# Mutating a nanobody against rubredoxin

The target is rubredoxin from Rhodocyclales.

Target sequence: MSSVSVAASLPVPPFARRKNGLLERWVCSRCGYVYDGHAGEPRSQIPPDTAFETLPASWHCPHCAAEKRYFFL

Starting nanobody, numbered sequentially along its chain: EVQLVESGGGLVQPGGSLRLSCTASGMISSRYASGWYRQAPGNQRELAATIIDGVPPYYADSVKGRFTISRDKNTVYLQMNSLKPEDTAVYYCHLFYIDSTGYLKSYWGQGTQVTVSS

Here is the predicted structure of the unmutated complex.
Amino acid sequence: MSSVSVAASLPVPPFARRKNGLLERWVCSRCGYVYDGHAGEPRSQIPPDTAFETLPASWHCPHCAAEKRYFFL
Amino acid sequence: EVQLVESGGGLVQPGGSLRLSCTASGMISSRYASGWYRQAPGNQRELAATIIDGVPPYYADSVKGRFTISRDKNTVYLQMNSLKPEDTAVYYCHLFYIDSTGYLKSYWGQGTQVTVSS
Repeated sequence: MSSVSVAASLPVPPFARRKNGLLERWVCSRCGYVYDGHAGEPRSQIPPDTAFETLPASWHCPHCAAEKRYFFL
Repeated sequence: EVQLVESGGGLVQPGGSLRLSCTASGMISSRYASGWYRQAPGNQRELAATIIDGVPPYYADSVKGRFTISRDKNTVYLQMNSLKPEDTAVYYCHLFYIDSTGYLKSYWGQGTQVTVSS
């Protein structure tokens, strides 16, 4: 119930890529846009704490419209 | 610190070919995107092509079918065939990745001139 107890929650799938306990950032290979799962992506109504792996296949970079397959860690 | 050195530019006739090279030195992530941007006089710099292992190469519509990007270790190449006068520009090598601390790192070469003229 302390501030540390939030770390015991698993609101994201276990297959999501993590580094140092945080969702990994994914970068668009076309334009360098950084998808940060902790922030989400507001233009496409992607809420905070959304792992890149769970984004719909139709999701694309908000800056250059690149498909998910053009993103890398 | 990463340094990028481009080479291979020059003057060619329309319909000719050139191959640009860009060699990266210094400490780089195990995975990074590389690409070529170009800038004609009076224009903004525009993306021509990008490559990263495991991702399909990207080409701008204006060069698709004529340019081929490839990479061998720390050197990225741009094979430019069927060159047109509108391909005249300074071509810049670009490299970027997320470093071990989570920050985007971005590096540019000095540029190499490509001139297509009869």

All structures and binding changes described here are computed predictions, not experimental observations.

## T50→D, F96→V, S100→E and L104→Y

What happens when the starting nanobody takes T50→D in CDR2 with F96→V, S100→E and L104→Y in CDR3?

Predicted affinity decreases sharply, so the starting design is kept. Binder F96 originally lies against target V27, C28, S29, G32 and F72, and binder S100 has a backbone hydrogen bond to target K19. Binder T50 and L104 only graze the surface. The mutant cannot be placed reliably on the target. Valine may be too small to cover the patch under F96, but no single mutation can be blamed.

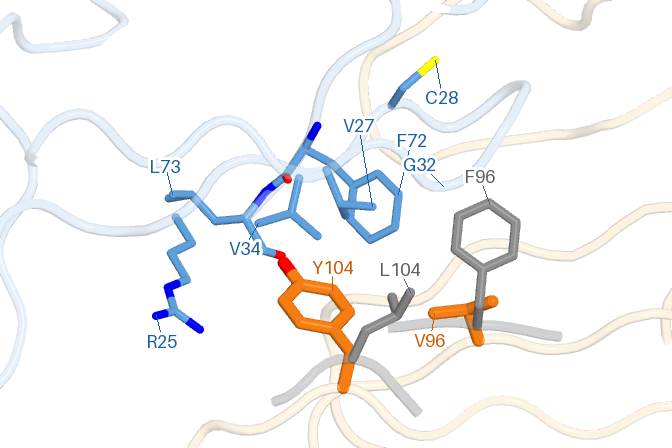
F96→V and L104→Y overlaid on the earlier pose, with old side chains in gray, new ones in orange, and target residues including V27, V34 and F72 in blue. Only one of the repeated predictions is pictured each time, with dashes for its possible hydrogen bonds; a bond that most other predictions lack is treated as absent in the text.

## A33→S

How does A33→S, in CDR1, fare on its own?

It is predicted to impair binding severely and is not carried forward. Binder A33 rests against target S29 and F72, whereas the serine version has no dependable bound structure. An added hydroxyl may be costly to bury in this particular setting, though the contacts do not explain so large an effect.

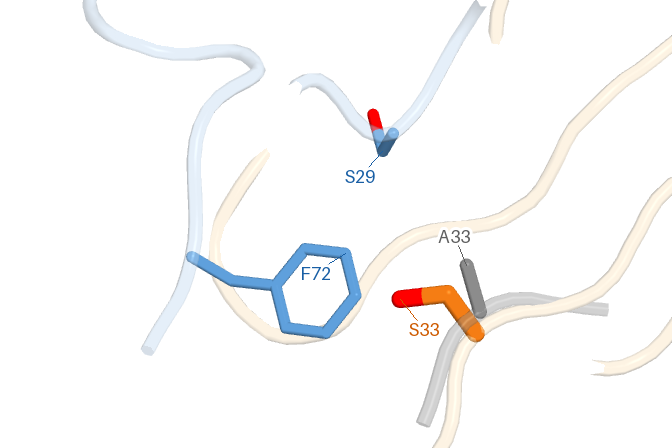
A33→S superimposed on the earlier pose, beside target S29 and F72.

## R31→E, A33→L, I98→F and G102→W

What comes of combining R31→E and A33→L in CDR1 with I98→F and G102→W in CDR3?

The combination is predicted to be strongly deleterious, and the starting design remains the best so far. There, binder R31 and A33 both meet target F72, binder I98 covers target V27 and V34, and binder G102 makes a backbone hydrogen bond to target R25. Reversing a charge and enlarging three side chains leaves no convincing complex. Crowding is plausible, but the effects cannot be separated.

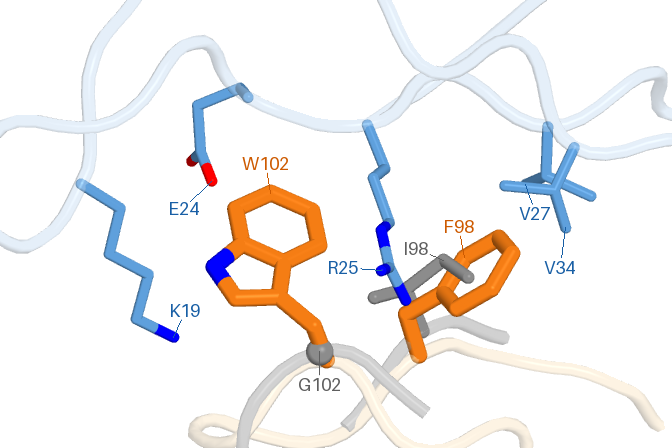
I98→F and G102→W overlaid on the earlier pose, with target K19, E24, R25, V27 and V34.

## R31→Y, Y58→F, Y97→S and L104→S

How do R31→Y, Y58→F, Y97→S and L104→S, spread over all three CDRs, affect the design?

Predicted affinity falls steeply, and none of the four is kept. Before mutation, binder R31 leans on target F72 and binder Y58 on target R30, while binder Y97 and L104 make only glancing contact. Position 58 loses its hydroxyl and both CDR3 positions lose bulk, which might alter the loop's shape. With the mutant's placement uncertain, the cause stays open.

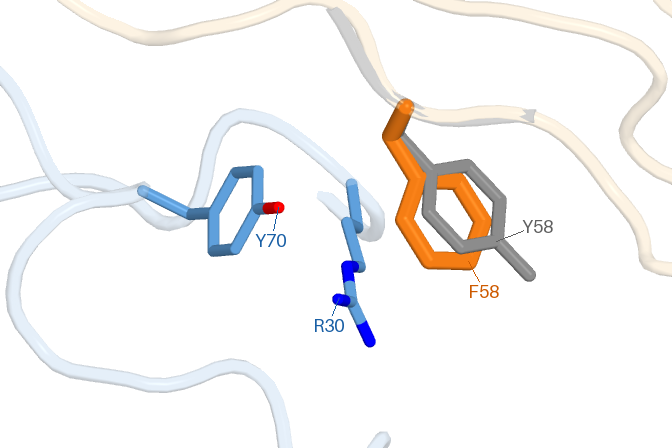
Y58→F set onto the earlier pose, near target R30 and Y70.

## I52→A

What does shortening a CDR2 side chain with I52→A do?

It is predicted to improve binding, making this the best design so far. Binder A52 still touches target F72, as the isoleucine does. Nearby, binder P56 gains contact with target R69, while binder R31 comes away from target F72. A smaller side chain may let CDR2 settle closer to the target while keeping a nonpolar contact with the aromatic ring.

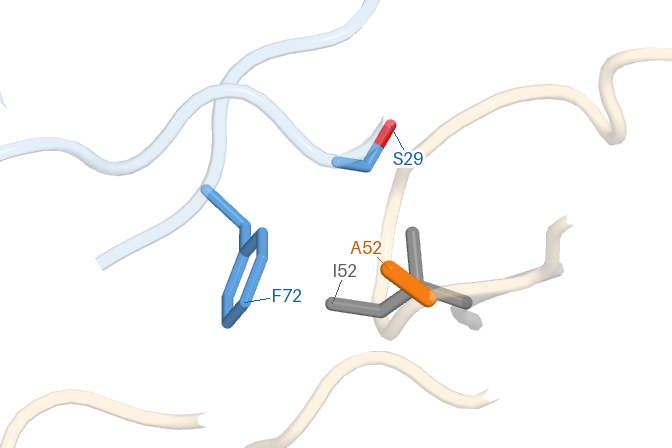
I52→A beside target S29 and F72.

## V55→T, F96→W, G102→T and L104→E

With A52 in place, what follows from V55→T in CDR2 plus F96→W, G102→T and L104→E in CDR3?

A large decrease in predicted affinity follows, and the set is dropped. Binder W96 reaches target S29 and G32 but loses the phenylalanine's contacts with V27, C28 and F72. Binder position 55 shifts from target R69 and Y70 to Y70 and F71, and binder T102 retains the backbone hydrogen bond to target R25.

There are gains too: binder E104 meets target V34, binder I98 meets target R25, and binder T50 hydrogen-bonds to the backbone of target S29. These may not offset the hydrophobic contact lost at position 96, although that change is not tested alone.

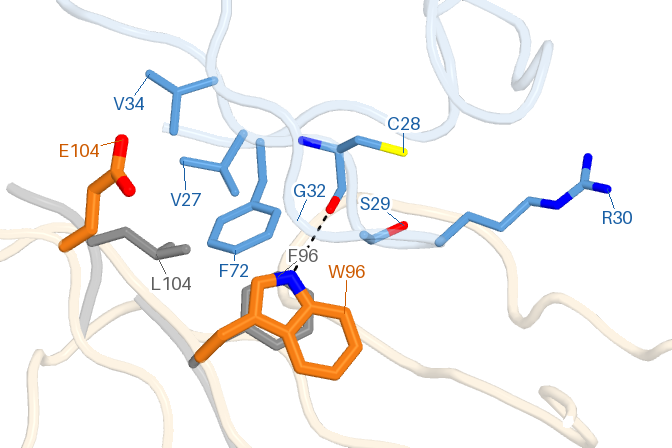
F96→W and L104→E among target residues including V27, S29, G32, V34 and F72.

## S106→T

What is the effect of S106→T in CDR3?

It is predicted to be neutral, so the I52→A design stays the best so far. Neither serine nor threonine holds a lasting contact with the target, which may be why the extra methyl group matters little. Binder L104 picks up contact with target V34, without a clear predicted benefit.

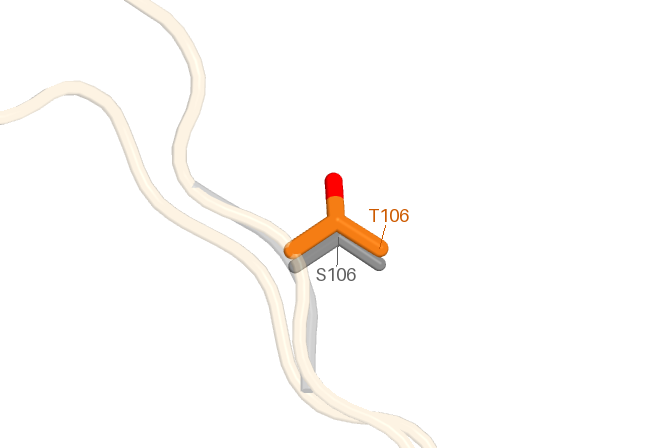
S106→T, with no target residue near enough to be drawn.

## I98→L

How does the design respond to I98→L, an exchange of isomers in CDR3?

Predicted affinity increases, and L98 joins A52 in the best design so far. Binder I98 sits against target V27 and V34; leucine keeps these contacts and also reaches target R25. Leucine branches farther from the backbone, a shape that may better fit the surface formed by the valines and the arginine's hydrocarbon stem.

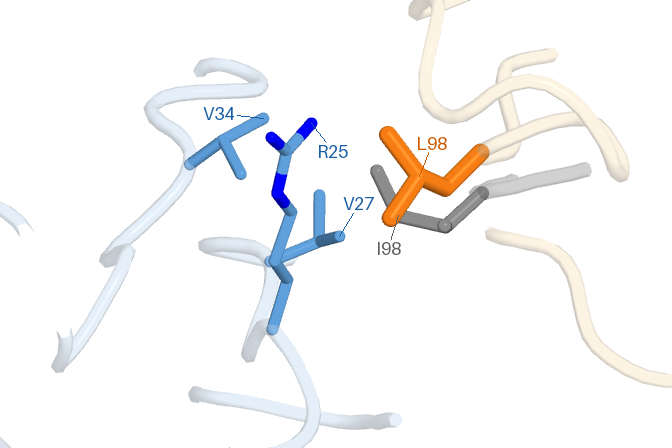
I98→L with target R25, V27 and V34.

## Y32→N, A33→S, P57→I and Y97→F

What comes of combining Y32→N and A33→S in CDR1 with P57→I in CDR2 and Y97→F in CDR3?

Together they are predicted to be beneficial, and all four are carried forward. Binder S33 keeps alanine's contacts with target S29 and F72 and adds a hydrogen bond to the S29 backbone. Before and after, binder position 32 only brushes target F72, position 57 only brushes target Y70, and position 97 has no stable contact.

The hydrogen bond is an attractive explanation, yet A33→S alone is predicted to be strongly deleterious in the starting design. Serine's value therefore seems to depend on its surroundings, whether the accompanying mutations or the earlier A52 and L98. The credit belongs to the group.

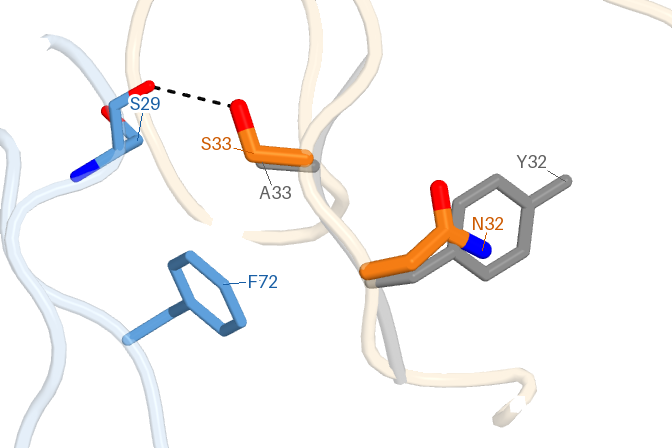
A33→S and Y32→N next to target S29 and F72.

## R31→V, V55→M, F96→S and L98→Y

Where do R31→V in CDR1, V55→M in CDR2, and F96→S and L98→Y in CDR3 take this design?

They are predicted to impair binding greatly and are discarded. In the best design so far, binder R31 forms a salt bridge with target E24, and binder V55 nestles against target R69, Y70 and F71. Binder F96 spans target V27, C28, S29, C31, G32 and F72, while binder L98 lies on target R25 and V27. No trustworthy complex emerges for the mutant. Losing both the charge pair and the aromatic ring is a plausible cause.

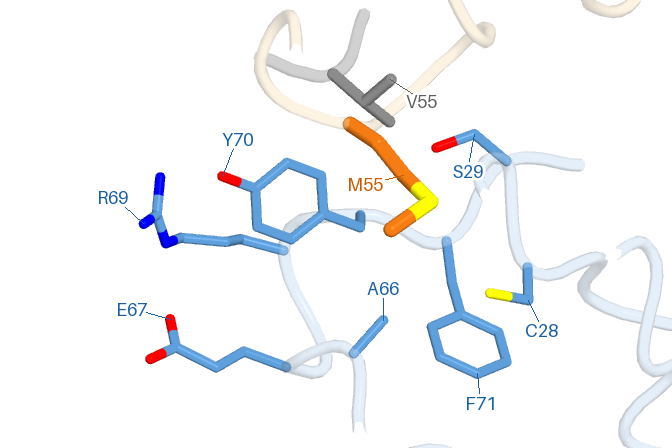
V55→M overlaid on the earlier pose, with target residues including R69, Y70 and F71.

## S33→D, I57→L, Y58→I and L104→F

What if the binder takes S33→D in CDR1, I57→L and Y58→I in CDR2, and L104→F in CDR3?

Predicted affinity drops far below that of the best design so far, which is retained. The mutations replace binder S33, hydrogen-bonded to target S29; binder Y58, resting on target R30; and binder L104, lying on target G32 and V34. Binder I57 hardly reaches target Y70. The new arrangement cannot be modelled with confidence. Charged aspartate cannot donate a hydrogen bond as serine can and is costly to bury, so it may contribute.

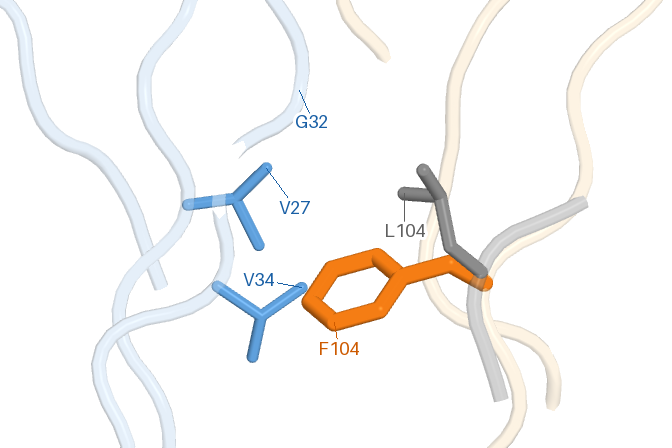
L104→F superimposed on the earlier pose, near target V27, G32 and V34.

## A52→M, F96→W, S100→A and L104→Y

How does A52→M in CDR2 fare alongside F96→W, S100→A and L104→Y in CDR3?

The set is predicted to be highly deleterious and is not adopted. Three contacting binder residues grow: A52 against target F72, F96 on the patch around target S29, and L104 against target G32 and V34. Binder S100 by now only skims target K19. The larger side chains may not fit, but there is no reliable bound structure to confirm this.

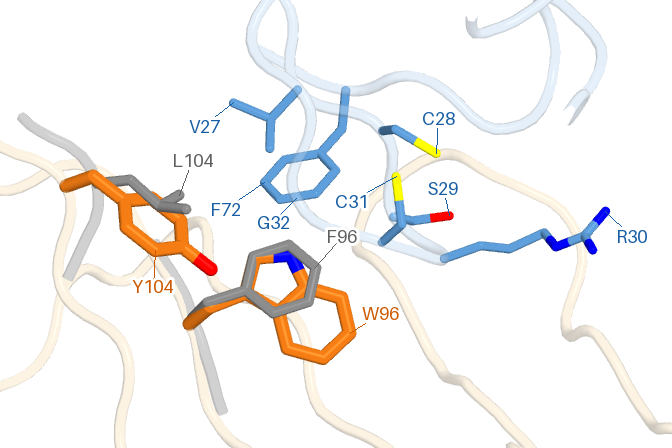
F96→W and L104→Y set onto the earlier pose, with target residues including V27, S29, G32 and F72.

## R31→I

What does R31→I, in CDR1, do by itself?

It causes a large decrease in predicted affinity, so arginine stays. Binder R31 pairs with target E24 and touches target L73, although it also lies near the like charge of target R17. The isoleucine version has no well-defined placement. Since this mutation comes alone, it suggests that arginine's charge and reach are worth more here than any repulsion costs.

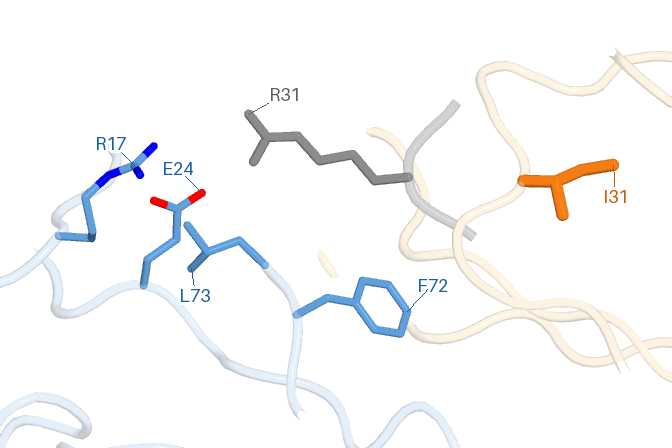
R31→I overlaid on the earlier pose, with target R17, E24, F72 and L73.

## G102→N

What happens when G102→N adds a side chain in CDR3?

Predicted affinity is essentially unchanged, and glycine is kept. Both binder residues make the backbone hydrogen bond to target R25, and asparagine also rests against that arginine. A backbone bond needs no particular side chain, which may explain the tolerance.

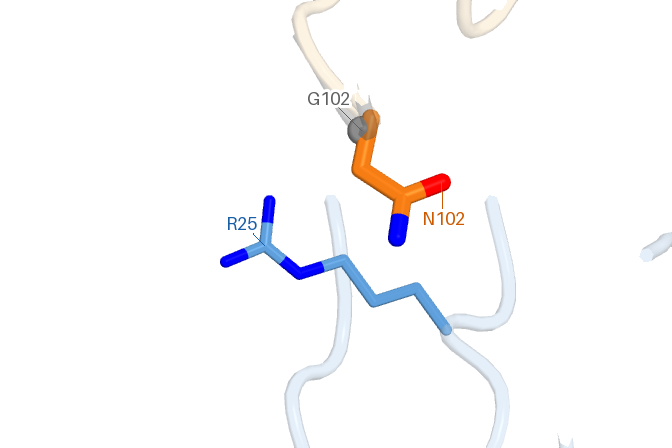
G102→N beside target R25.

## S33→V, S34→M, V55→L and L98→I

How do S33→V and S34→M in CDR1 combine with V55→L in CDR2 and L98→I in CDR3?

Binding is predicted to be much impaired, and the best design so far stands. Binder V33 still touches target S29 and F72 but lacks the hydrogen bond. Binder L55 keeps target Y70 and trades R69 and F71 for F72, while binder I98 keeps target V27 and loses R25. Binder position 34 has no persistent contact either way.

Elsewhere, binder R31 exchanges its salt bridge with target E24 for a hydrogen bond to the backbone of target L73. Binder A52 loses target F72, and binder F96 loses target C28. Such scattered losses suggest a shift across the interface.

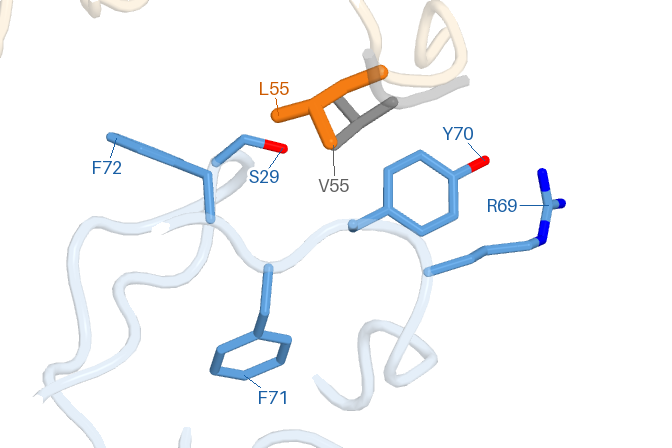
V55→L with the old binder laid onto the new pose, near target S29, R69, Y70, F71 and F72.

## S33→V

What does S33→V do without the other three mutations?

It is predicted to be deleterious, though less so than the full set, and serine is retained. Binder V33 again contacts target S29 and F72 without the hydrogen bond, and binder R31 again leaves target E24 for the backbone of target L73. Binder A52 parts from target F72, and binder V55 from target R69. Valine's extra bulk and missing hydroxyl thus appear sufficient to disturb both CDR1 and CDR2.

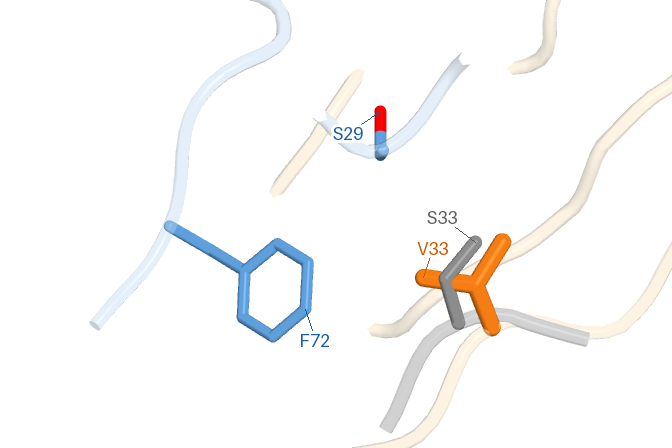
S33→V next to target S29 and F72.

## The resulting design and what the target wants

The best design overall carries Y32→N, A33→S, I52→A, P57→I, Y97→F and I98→L. Its predicted affinity is far higher than the starting nanobody's, and its interface is modelled with moderate confidence.

Final sequence: EVQLVESGGGLVQPGGSLRLSCTASGMISSRNSSGWYRQAPGNQRELAATIADGVPIYYADSVKGRFTISRDKNTVYLQMNSLKPEDTAVYYCHLFFLDSTGYLKSYWGQGTQVTVSS

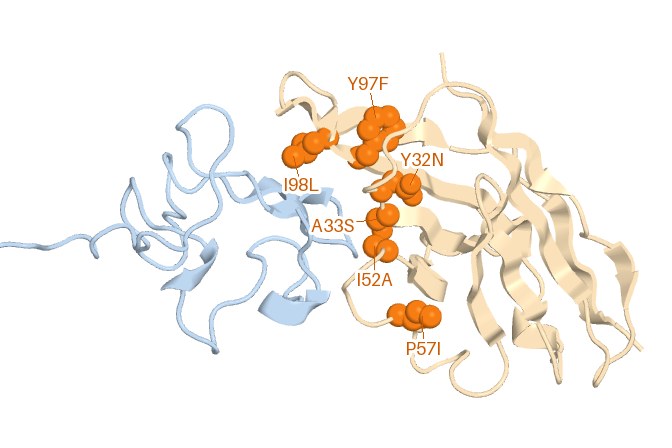
The whole final complex, with the target in pale blue, the binder in pale orange, and side chains that differ from the start as orange spheres.

The predictions favor a closely fitted, largely nonpolar interface supported by polar contacts. Single mutations give the clearest guidance: arginine at binder position 31 to pair with target E24, a small alanine at 52 against target F72, and leucine at 98 over target R25 and V27. At binder position 33 they favor serine, hydrogen-bonded to the backbone of target S29, in the final setting but not the starting one.

With less certainty, because these positions change only in groups, they favor keeping binder F96 on the patch around target S29 and F72, binder V55 against target R69 to F71, binder Y58 on target R30, and binder L104 on target G32 and V34. Binder L47 and P56 also make contact but are untested. Binder position 102 holds target R25 by a backbone hydrogen bond and accepts glycine or asparagine.

The predictions disfavor removing the binder's positive charge at 31, going larger than serine at 33, and combinations that replace F96. Extra contacts alone do not guarantee higher predicted affinity, especially when existing ones are lost in exchange.